The target is Ribonuclease 3 1 from Nostoc sp., specifically its RNase III domain.

Target sequence: MYKLLMFRDDKLLRRALTHRSYVNENPEEGEHNERLEFLGDAILNFLSGEYLYRSHPDRGEDELTRRRSALVDEKQLAKFAIEVGLDFKMRLGKGAIRDGGYQNPNLLSSTFEAVIGAYYLDNN

Starting nanobody, numbered sequentially: EVQLVESGGGLVQPGGSLTLSCAASGFTVSDYPMAWYRQAPGKKRELVAFIINDDSTYYMDSVKGRFTISRDNAKNSVYLQMNSLRAEDTAVYYCAAWDNRRVKESWGQGTLVTVSS

Here is the predicted structure of the unmutated complex.
């Protein structure tokens, strides 16, 4: 199992994996992952920006911005999600599953961001 | 105690077929998403196929149309039917179960599939 999925607080990981569609069908579950996604988006933009700034000191802002956008775009994040095995670990409602949610790049990228946000909180 | 035991691996010629089996104990296979992974020498482990609680199935692109994942609840087992095998399918194949309530992953020992002339 990847380190990104190794949590001290298993409830936090479970929340990060829980899509709104699951909570809609299981209201007792509690909070879905969208607030964690919001946090993870900010963290990924910061970390990718810091990495690019330090790694390419002779590149202009235009190029750094373009590279950062490519690192955190939906398609790229969905690839990262699949690499760490999120595609069948997402907690999705029945409707989302029927719509191909386990292979949906939007859901995969959002879940990856949520896991980043949750991992940050679990380590701080 | 949760256990997953893979079997059915072996040596097969290109174009041939194999059926991998994963016998589960300590849990009911219909209660969890089940997956097959593979790892070729020197490569990262990759997801091949998975089957979820309502029998919906998903496959990686390179195996679509050639591989079929299925579940037999009476035998508490999951299968991977592999047809039209190619040299690039050579790998150790692992069965995995995901308990999405406890966020826990269980793995088998793996079974080797070699596709060679």
């Amino acid at each position: 199992m990847y380190k990104l999925l190794m949590f001290r607080d298993d409830k936090l990981l479970r929340r990060a994996l829980t899509h709104r569609s699951y909570v809609n069908e299981n209201p007792e579950e509690g909070e879905h992952n969208e607030r964690l996604e919001f946090l993870g988006d900010a963290i990924l933009n910061f970390l990718s920006g810091e990495y690019l700034y330090r790694s390419h000191p002779d590149r202009g802002e235009d190029e750094l911005t373009r590279r950062r956008s490519a690192l955190v775009d939906e398609k790229q994040l969905a690839k990262f999600a699949i690499e760490v095995g999120l595609d069948f670990k997402m907690r999705l409602g029945k409707g989302a599953i029927r719509d191909g949610g386990y292979q949906n790049p939007n859901l995969l990228s959002s879940t990856f961001e949520a896991v980043i946000g949750a991992y940050y909180l679990d380590n701080n | 105690e949760v256990q997953l035991v893979e079997s059915g691996g072996g040596l097969v010629q290109p174009g041939g077929s194999l059926t991998l089996s994963c016998a589960a104990s300590g849990f009911t296979v219909s209660d969890y998403p089940m997956a097959w992974y593979r790892q070729a020498p020197g490569k990262k482990r990759e997801l091949v196929a998975f089957i979820i609680n309502d029998d919906s199935t998903y496959y990686m692109d390179s195996v679509k149309g050639r591989f079929t994942i299925s579940r037999d609840n009476a035998k508490n087992s999951v299968y991977l039917q592999m047809n039209s095998l190619r040299a690039e399918d050579t790998a150790v194949y692992y069965c995995a179960a995901w308990d999405n309530r406890r966020v826990k992953e269980s793995w088998g020992q793996g079974t080797l599939v070699t596709v060679s002339s």

All structures and binding outcomes here are computed predictions, not laboratory measurements.

## Step 1: F50M and S56M

In the nanobody's CDR2, F50 rests against target D87, F88 and Y102, while S56 grazes target I97. What happens if both become methionine?

Prediction: The variant is expected to be a weaker binder, so the starting design stays. No reliable pose emerges, but flexible methionine may be a poor replacement for a ring that meets two target aromatics.

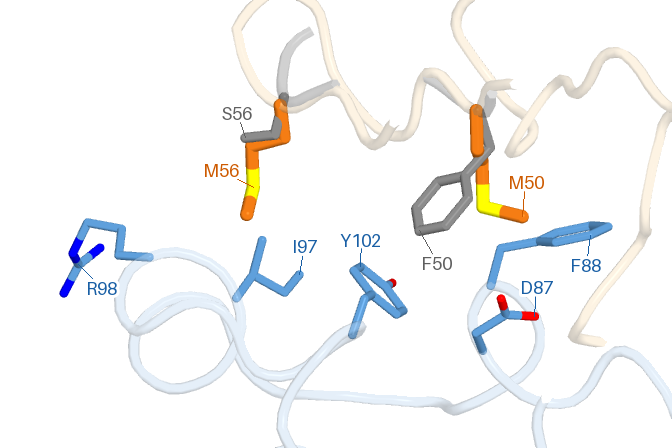
F50M and S56M laid onto the earlier pose near target F88, I97 and Y102, with old side chains gray, new ones orange and target residues blue. Here and below, any dashes link polar atoms that lie close in one sampled model; the text follows the consensus of the predictions, so the two can differ.

## Step 2: N53D and Y58V

Also in CDR2, N53 has no lasting target contact, whereas Y58 hydrogen-bonds to the target's I97 backbone and touches its Y102 and Q103. How do aspartate and valine fare?

Prediction: The pair is predicted to boost binding and gives the best design so far. D53 stays free, and V58 touches only target Q103. The tyrosine's hydrogen bond seems dispensable, though the contacts do not explain the gain.

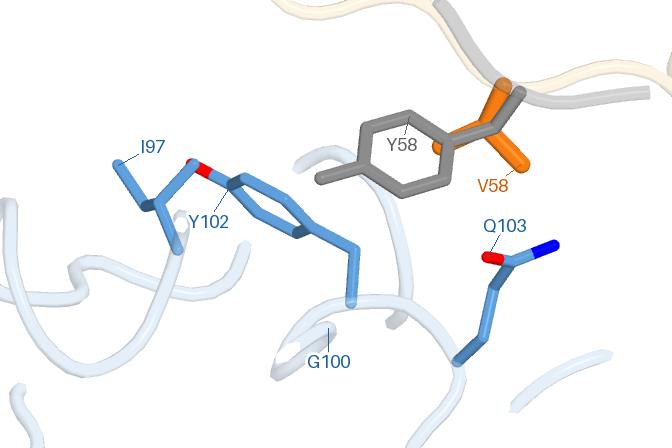
Y58V beside target I97, Y102 and Q103.

## Step 3: N100P and R101V

In CDR3, N100 lies against target R91, and R101 forms a backbone hydrogen bond with target R14. What do proline and valine do here?

Prediction: These substitutions are computed to be favorable, and both are kept. The two contacts persist. Proline may stiffen the loop, while valine may ease charge repulsion near the target's arginines.

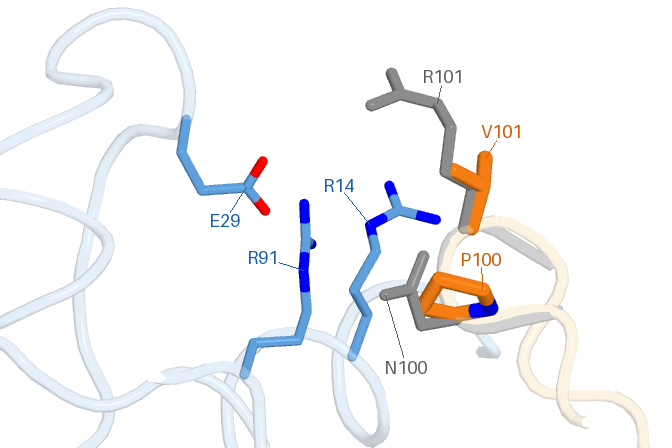
N100P and R101V with target R14, E29 and R91.

## Step 4: P33V and T57L

P33 in CDR1 touches F88 on a target helix, and T57 in CDR2 has no regular partner. Does it matter if they become valine and leucine?

Prediction: The variant is predicted to bind more tightly and becomes the best design so far. V33 still meets target F88, L57 remains free, and binder I52 loses target I97. Valine may fit the ring better, but neither substitution is tested alone.

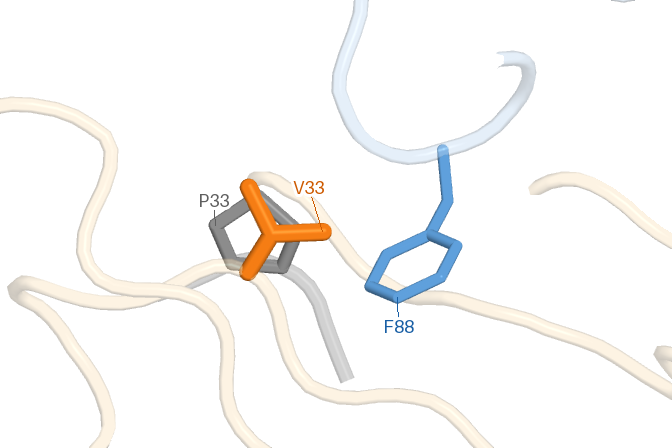
P33V next to target F88.

## Step 5: F50Y and D53Q

Binder F50 contacts target F88 and Y102, and binder D53 brushes target K94. What follows from adding a hydroxyl to the ring and swapping the acid for glutamine?

Prediction: The pair is predicted to destabilize the complex greatly and is dropped. In a shifted pose, Y50 hydrogen-bonds to the target's I97 backbone but leaves F88, and Q53 has no steady partner. Binder I52 and V58 lose target Y102. New polar contacts apparently cannot repay the disturbed aromatic packing.

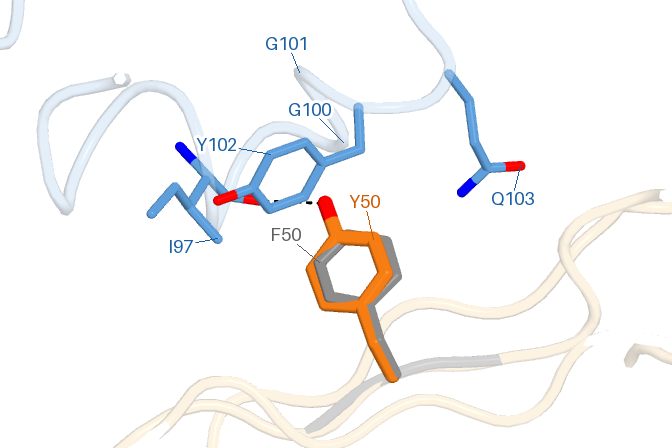
F50Y near target I97 and Y102, with the old binder laid onto the new pose.

## Step 6: F50V and I52M

Binder F50 and I52 share target Y102, and F50 also reaches target F88. How do valine and methionine compare?

Prediction: This variant is expected to be a much weaker binder and is set aside. V50 reaches only F88, M52 touches both target rings, and binder W98 loses F88. Methionine probably cannot make up for the missing phenyl ring.

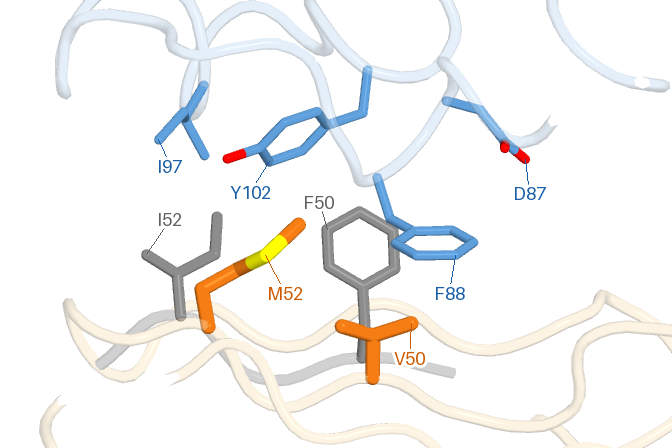
F50V and I52M with target F88 and Y102.

## Step 7: D53Y and W98Y

W98 in CDR3 lies across the target's helical residues L17, F88 and K89, while binder D53 skims target K94. What if both become tyrosine?

Prediction: The change is computed to be strongly unfavorable, and neither substitution is kept. Y53 only grazes target Y22. Y98 holds F88 and K89 but loses L17, and other CDR3 contacts with target M1 and D10 disappear. The smaller ring may span this surface less well.

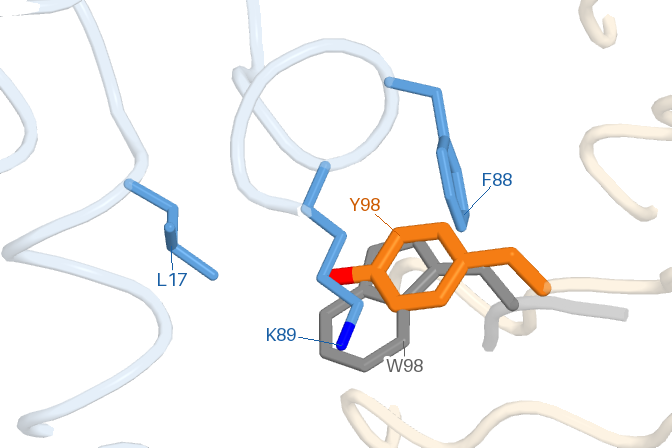
W98Y beside target L17, F88 and K89.

## Step 8: S30G and V101R

S30 in CDR1 makes no consistent contact, and binder V101 has a backbone hydrogen bond with target R14. What comes of introducing glycine and restoring arginine?

Prediction: The variant is predicted to bind more weakly, so S30 and V101 stay. G30 is free and the hydrogen bond survives. Repulsion between arginines would fit step 3, although glycine could also loosen CDR1.

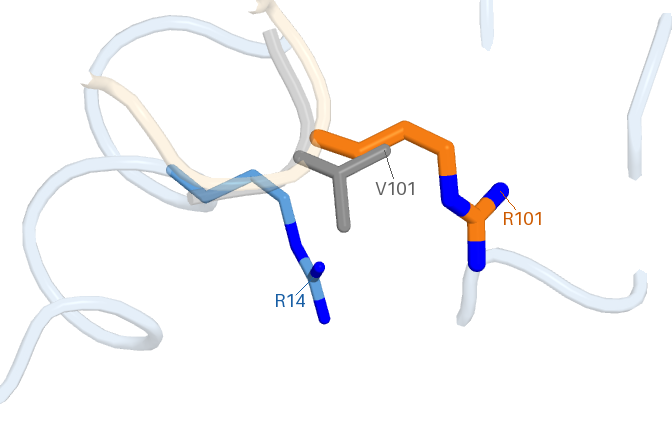
V101R next to target R14.

## Step 9: Y32W and V103G

Y32 in CDR1 has no steady partner, while V103 in CDR3 sits against D10, L13 and R14 on a target helix. What if the first grows and the second loses its side chain?

Prediction: Together they are predicted to stabilize the complex, and both carry forward. W32 remains free and G103 only skims target M1 and L13. Binder W98 now reaches L13, however, and framework L47 gains target D87. Removing the valine may let W98 settle more fully against the helix.

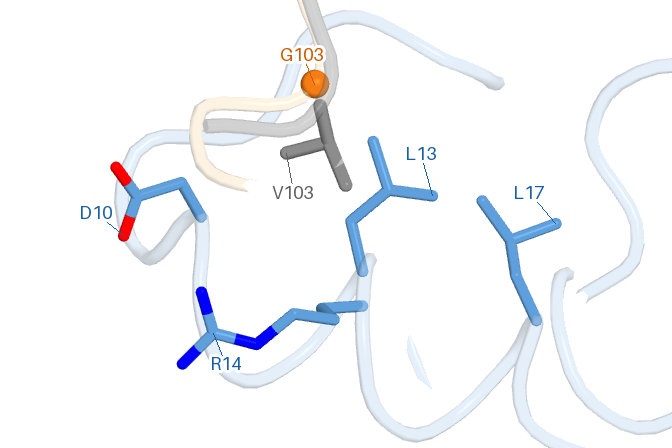
V103G with target D10, L13, R14 and L17.

## Step 10: V33I and W98Y

Binder V33 touches target F88, and binder W98 now spans target L13, L17, F88 and K89. How do isoleucine and tyrosine do in this setting?

Prediction: They are predicted to diminish binding and are discarded. I33 keeps F88 and binder M60 gains target Q103, but Y98 misses L13. As in step 7, tyrosine gives up a target leucine, suggesting that tryptophan's breadth matters.

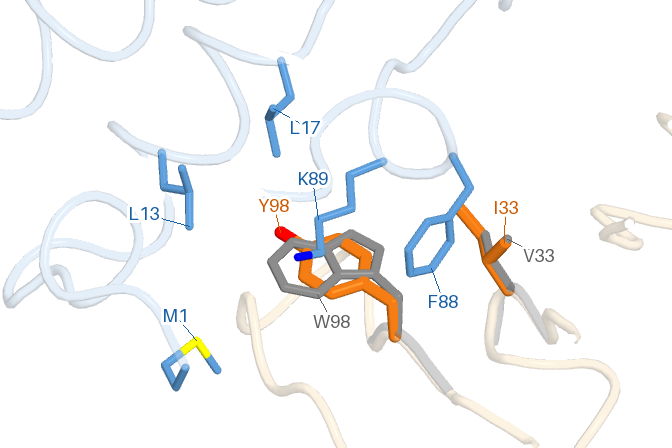
W98Y and V33I near target L13, L17, F88 and K89.

## Step 11: V33F and W98K

Binder V33 and W98 both meet target F88, with W98 also covering target L13, L17 and K89. What is the effect of phenylalanine at 33 and lysine at 98?

Prediction: A far weaker binder is expected, leaving the best design so far unchanged. The pose moves, taking F33 to target K94 and I97. K98 hydrogen-bonds to target Y102 and the backbone of F88 and M90, but abandons both leucines. Those bonds probably cannot replace the lost hydrophobic contact.

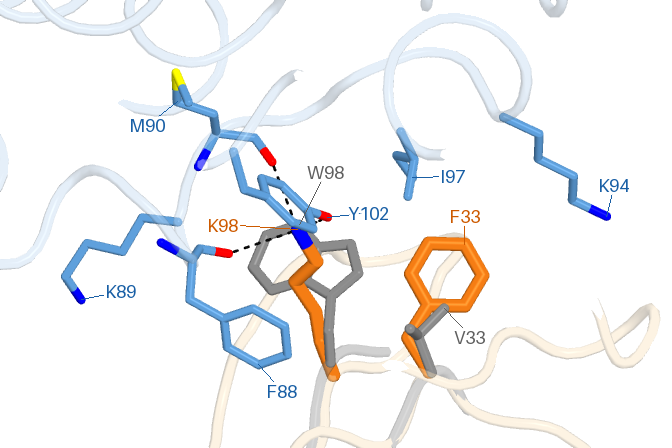
W98K and V33F near target F88, M90, K94, I97 and Y102, with the old binder laid onto the new pose.

## Step 12: D54G and S56D

In CDR2, D54 has no lasting contact, and S56 lightly touches K94 and I97 on a target helix. What happens when the negative charge moves from 54 to 56?

Prediction: The move is computed to be unfavorable and is not adopted. D56 forms a salt bridge with target K94, binder M60 gains target Q103, and G54 stays free. These contacts do not explain the decline; perhaps glycine makes the loop too flexible.

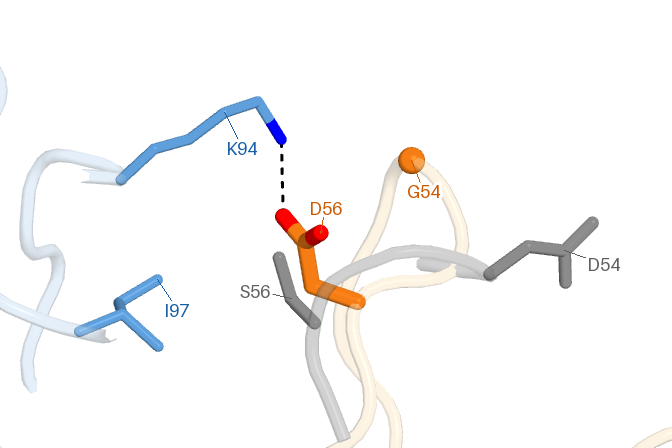
S56D and D54G with target K94 and I97.

## Step 13: V58Y and P100Y

Binder V58 leans on Y102 in a target loop, and binder P100 just reaches target R14. How does a tyrosine at each position fare?

Prediction: This design is predicted to bind far more weakly and is dropped. Y58 adds target Q103, while Y100 meets target K89 and R91 and hydrogen-bonds to the M90 backbone. Binder V101 loses its bond to target R14, so replacing proline may have disturbed a useful CDR3 shape.

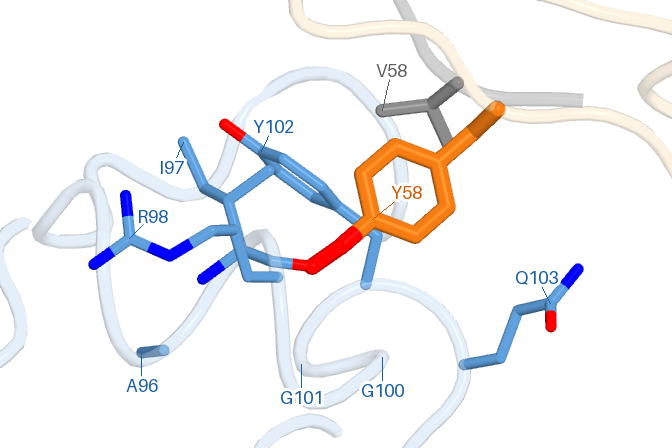
V58Y beside target I97, Y102 and Q103.

## Step 14: A35G and W98K

A35 in CDR1 sets its methyl group against target F88, which binder W98 covers along with target L13, L17 and K89. What do glycine and lysine bring?

Prediction: They are predicted to diminish binding sharply, so A35 and W98 remain. G35 loses contact, and K98 trades the leucines for hydrogen bonds to the backbone of target F88, K89 and M90. The pose shifts, pulling binder I52 and V58 off target Y102. Loss of nonpolar packing is again a likely cause.

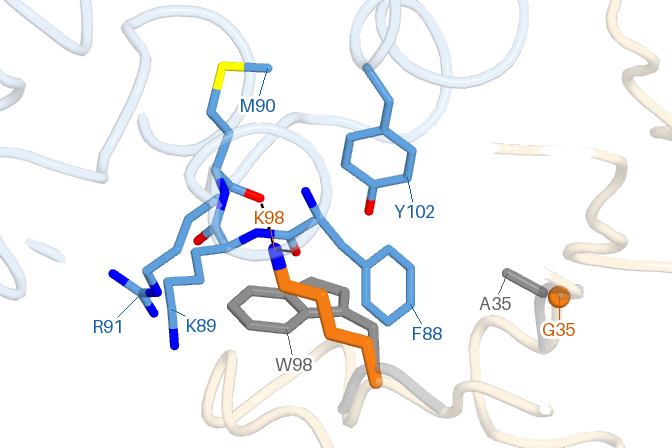
W98K and A35G near target F88, K89 and M90, with the old binder laid onto the new pose.

## Step 15: I52T and S56D

Binder I52 contacts target Y102, and binder S56 grazes target K94 and I97. What if aspartate at 56 comes with threonine at 52?

Prediction: The result is expected to be a stronger binder and becomes the best design so far. D56 forms a salt bridge with K94 and rests against I97. T52 only brushes Y102, and framework K44 loses its salt bridge with target E83. Since D56 also paired with K94 in step 12, the difference probably lies in keeping binder D54, introducing T52, or both.

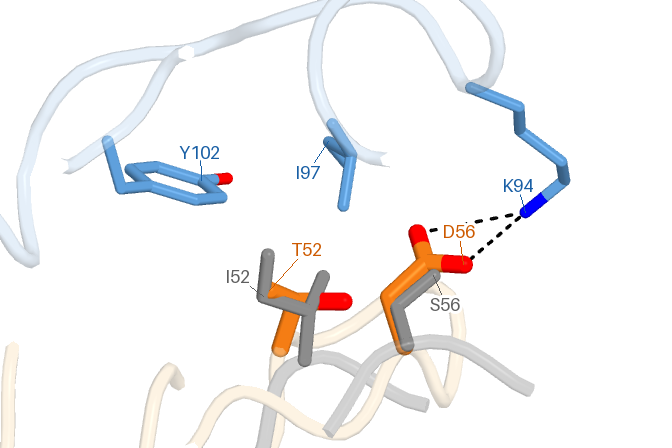
S56D and I52T with target K94, I97 and Y102.

## Step 16: R102K and E105F

In CDR3, R102 skims target D10, while E105 touches target M1 and forms a salt bridge with target K89. How do lysine and phenylalanine compare?

Prediction: The pair is computed to be highly unfavorable and is left behind. The variant cannot be placed with confidence, so its contacts are unknown. Phenylalanine cannot form the salt bridge, which plausibly costs more than the conservative change at 102.

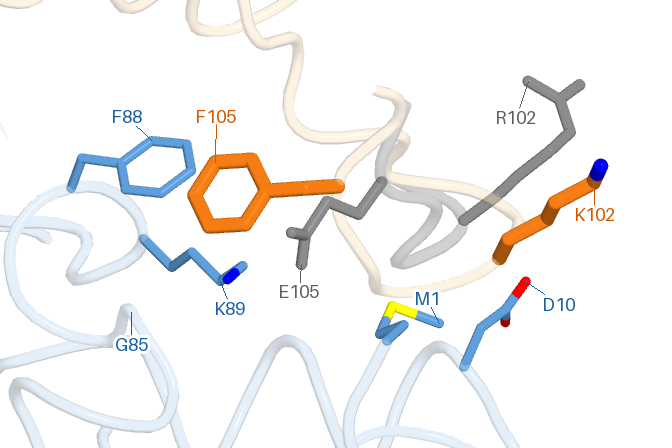
E105F and R102K laid onto the earlier pose near target M1, D10 and K89.

## Step 17: V33W and V58R

Binder V33 and V58 each meet a target ring, F88 and Y102 respectively. What happens with much larger side chains?

Prediction: The substitutions are predicted to destabilize the complex severely, and both valines stay. W33 spreads over target F88 through R91 and R58 adds target Q103, but binder W98 loses target L13. The extra bulk may push W98 out of place.

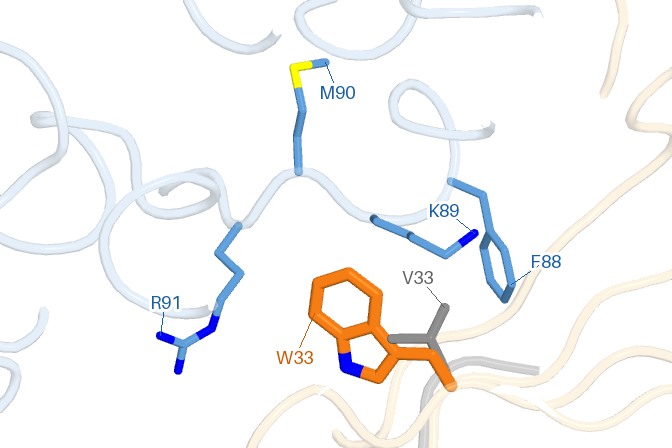
V33W beside target F88, K89, M90 and R91.

## Step 18: D56R and W98R

Binder D56 pairs with target K94 and touches I97, while binder W98 covers target L13, L17, F88 and K89. What does arginine do at both positions?

Prediction: The variant is predicted to bind much more weakly and is not kept. No dependable pose is found. Arginine at 56 would probably repel K94, and at 98 it would bring charge to a largely hydrophobic patch.

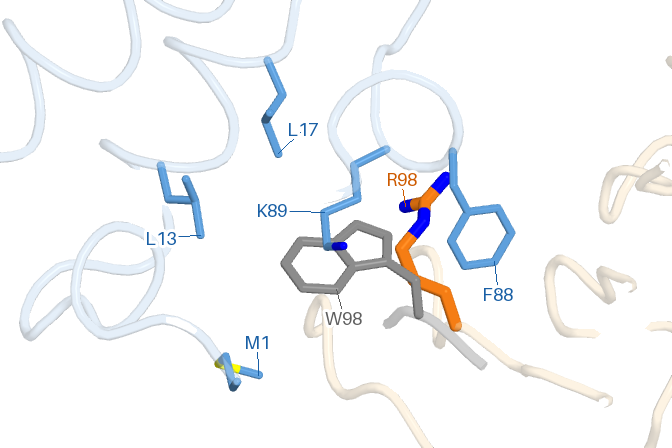
W98R with target L13, L17, F88 and K89.

## What this target wants

The best design overall comes from step 15 and is predicted to bind far more tightly than the start, with a confidently modelled interface. It carries Y32W, P33V, I52T, N53D, S56D, T57L, Y58V, N100P, R101V and V103G.

Final sequence: EVQLVESGGGLVQPGGSLTLSCAASGFTVSDWVMAWYRQAPGKKRELVAFITDDDDLVYMDSVKGRFTISRDNAKNSVYLQMNSLRAEDTAVYYCAAWDPVRGKESWGQGTLVTVSS

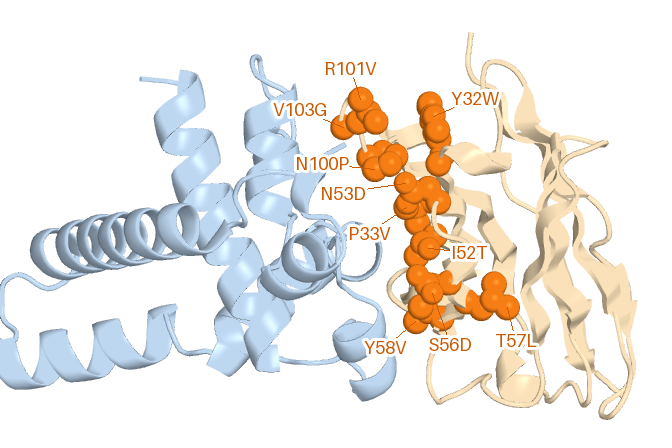
The whole final complex, with the target pale blue, the binder pale orange and side chains that differ from the start as orange spheres.

Because substitutions came in pairs, preferences at single positions are inferences. The predictions favor a hydrophobic enclosure for target F88, built from binder V33, A35, F50 and W98 with framework Y37 and L47. Phenylalanine at 50 also reaches target Y102, and tryptophan at 98 extends to target L13 and L17, perhaps helped by glycine at binder position 103.

Around this core, they favor binder acids D56 and E105 facing target K94 and K89, a compact valine at 58 against target Y102, and proline and valine at 100 and 101 in CDR3. They argue against replacing binder F50 or W98, enlarging positions 33 and 58, placing positive charge near the target's basic residues, or trading hydrophobic packing for extra hydrogen bonds.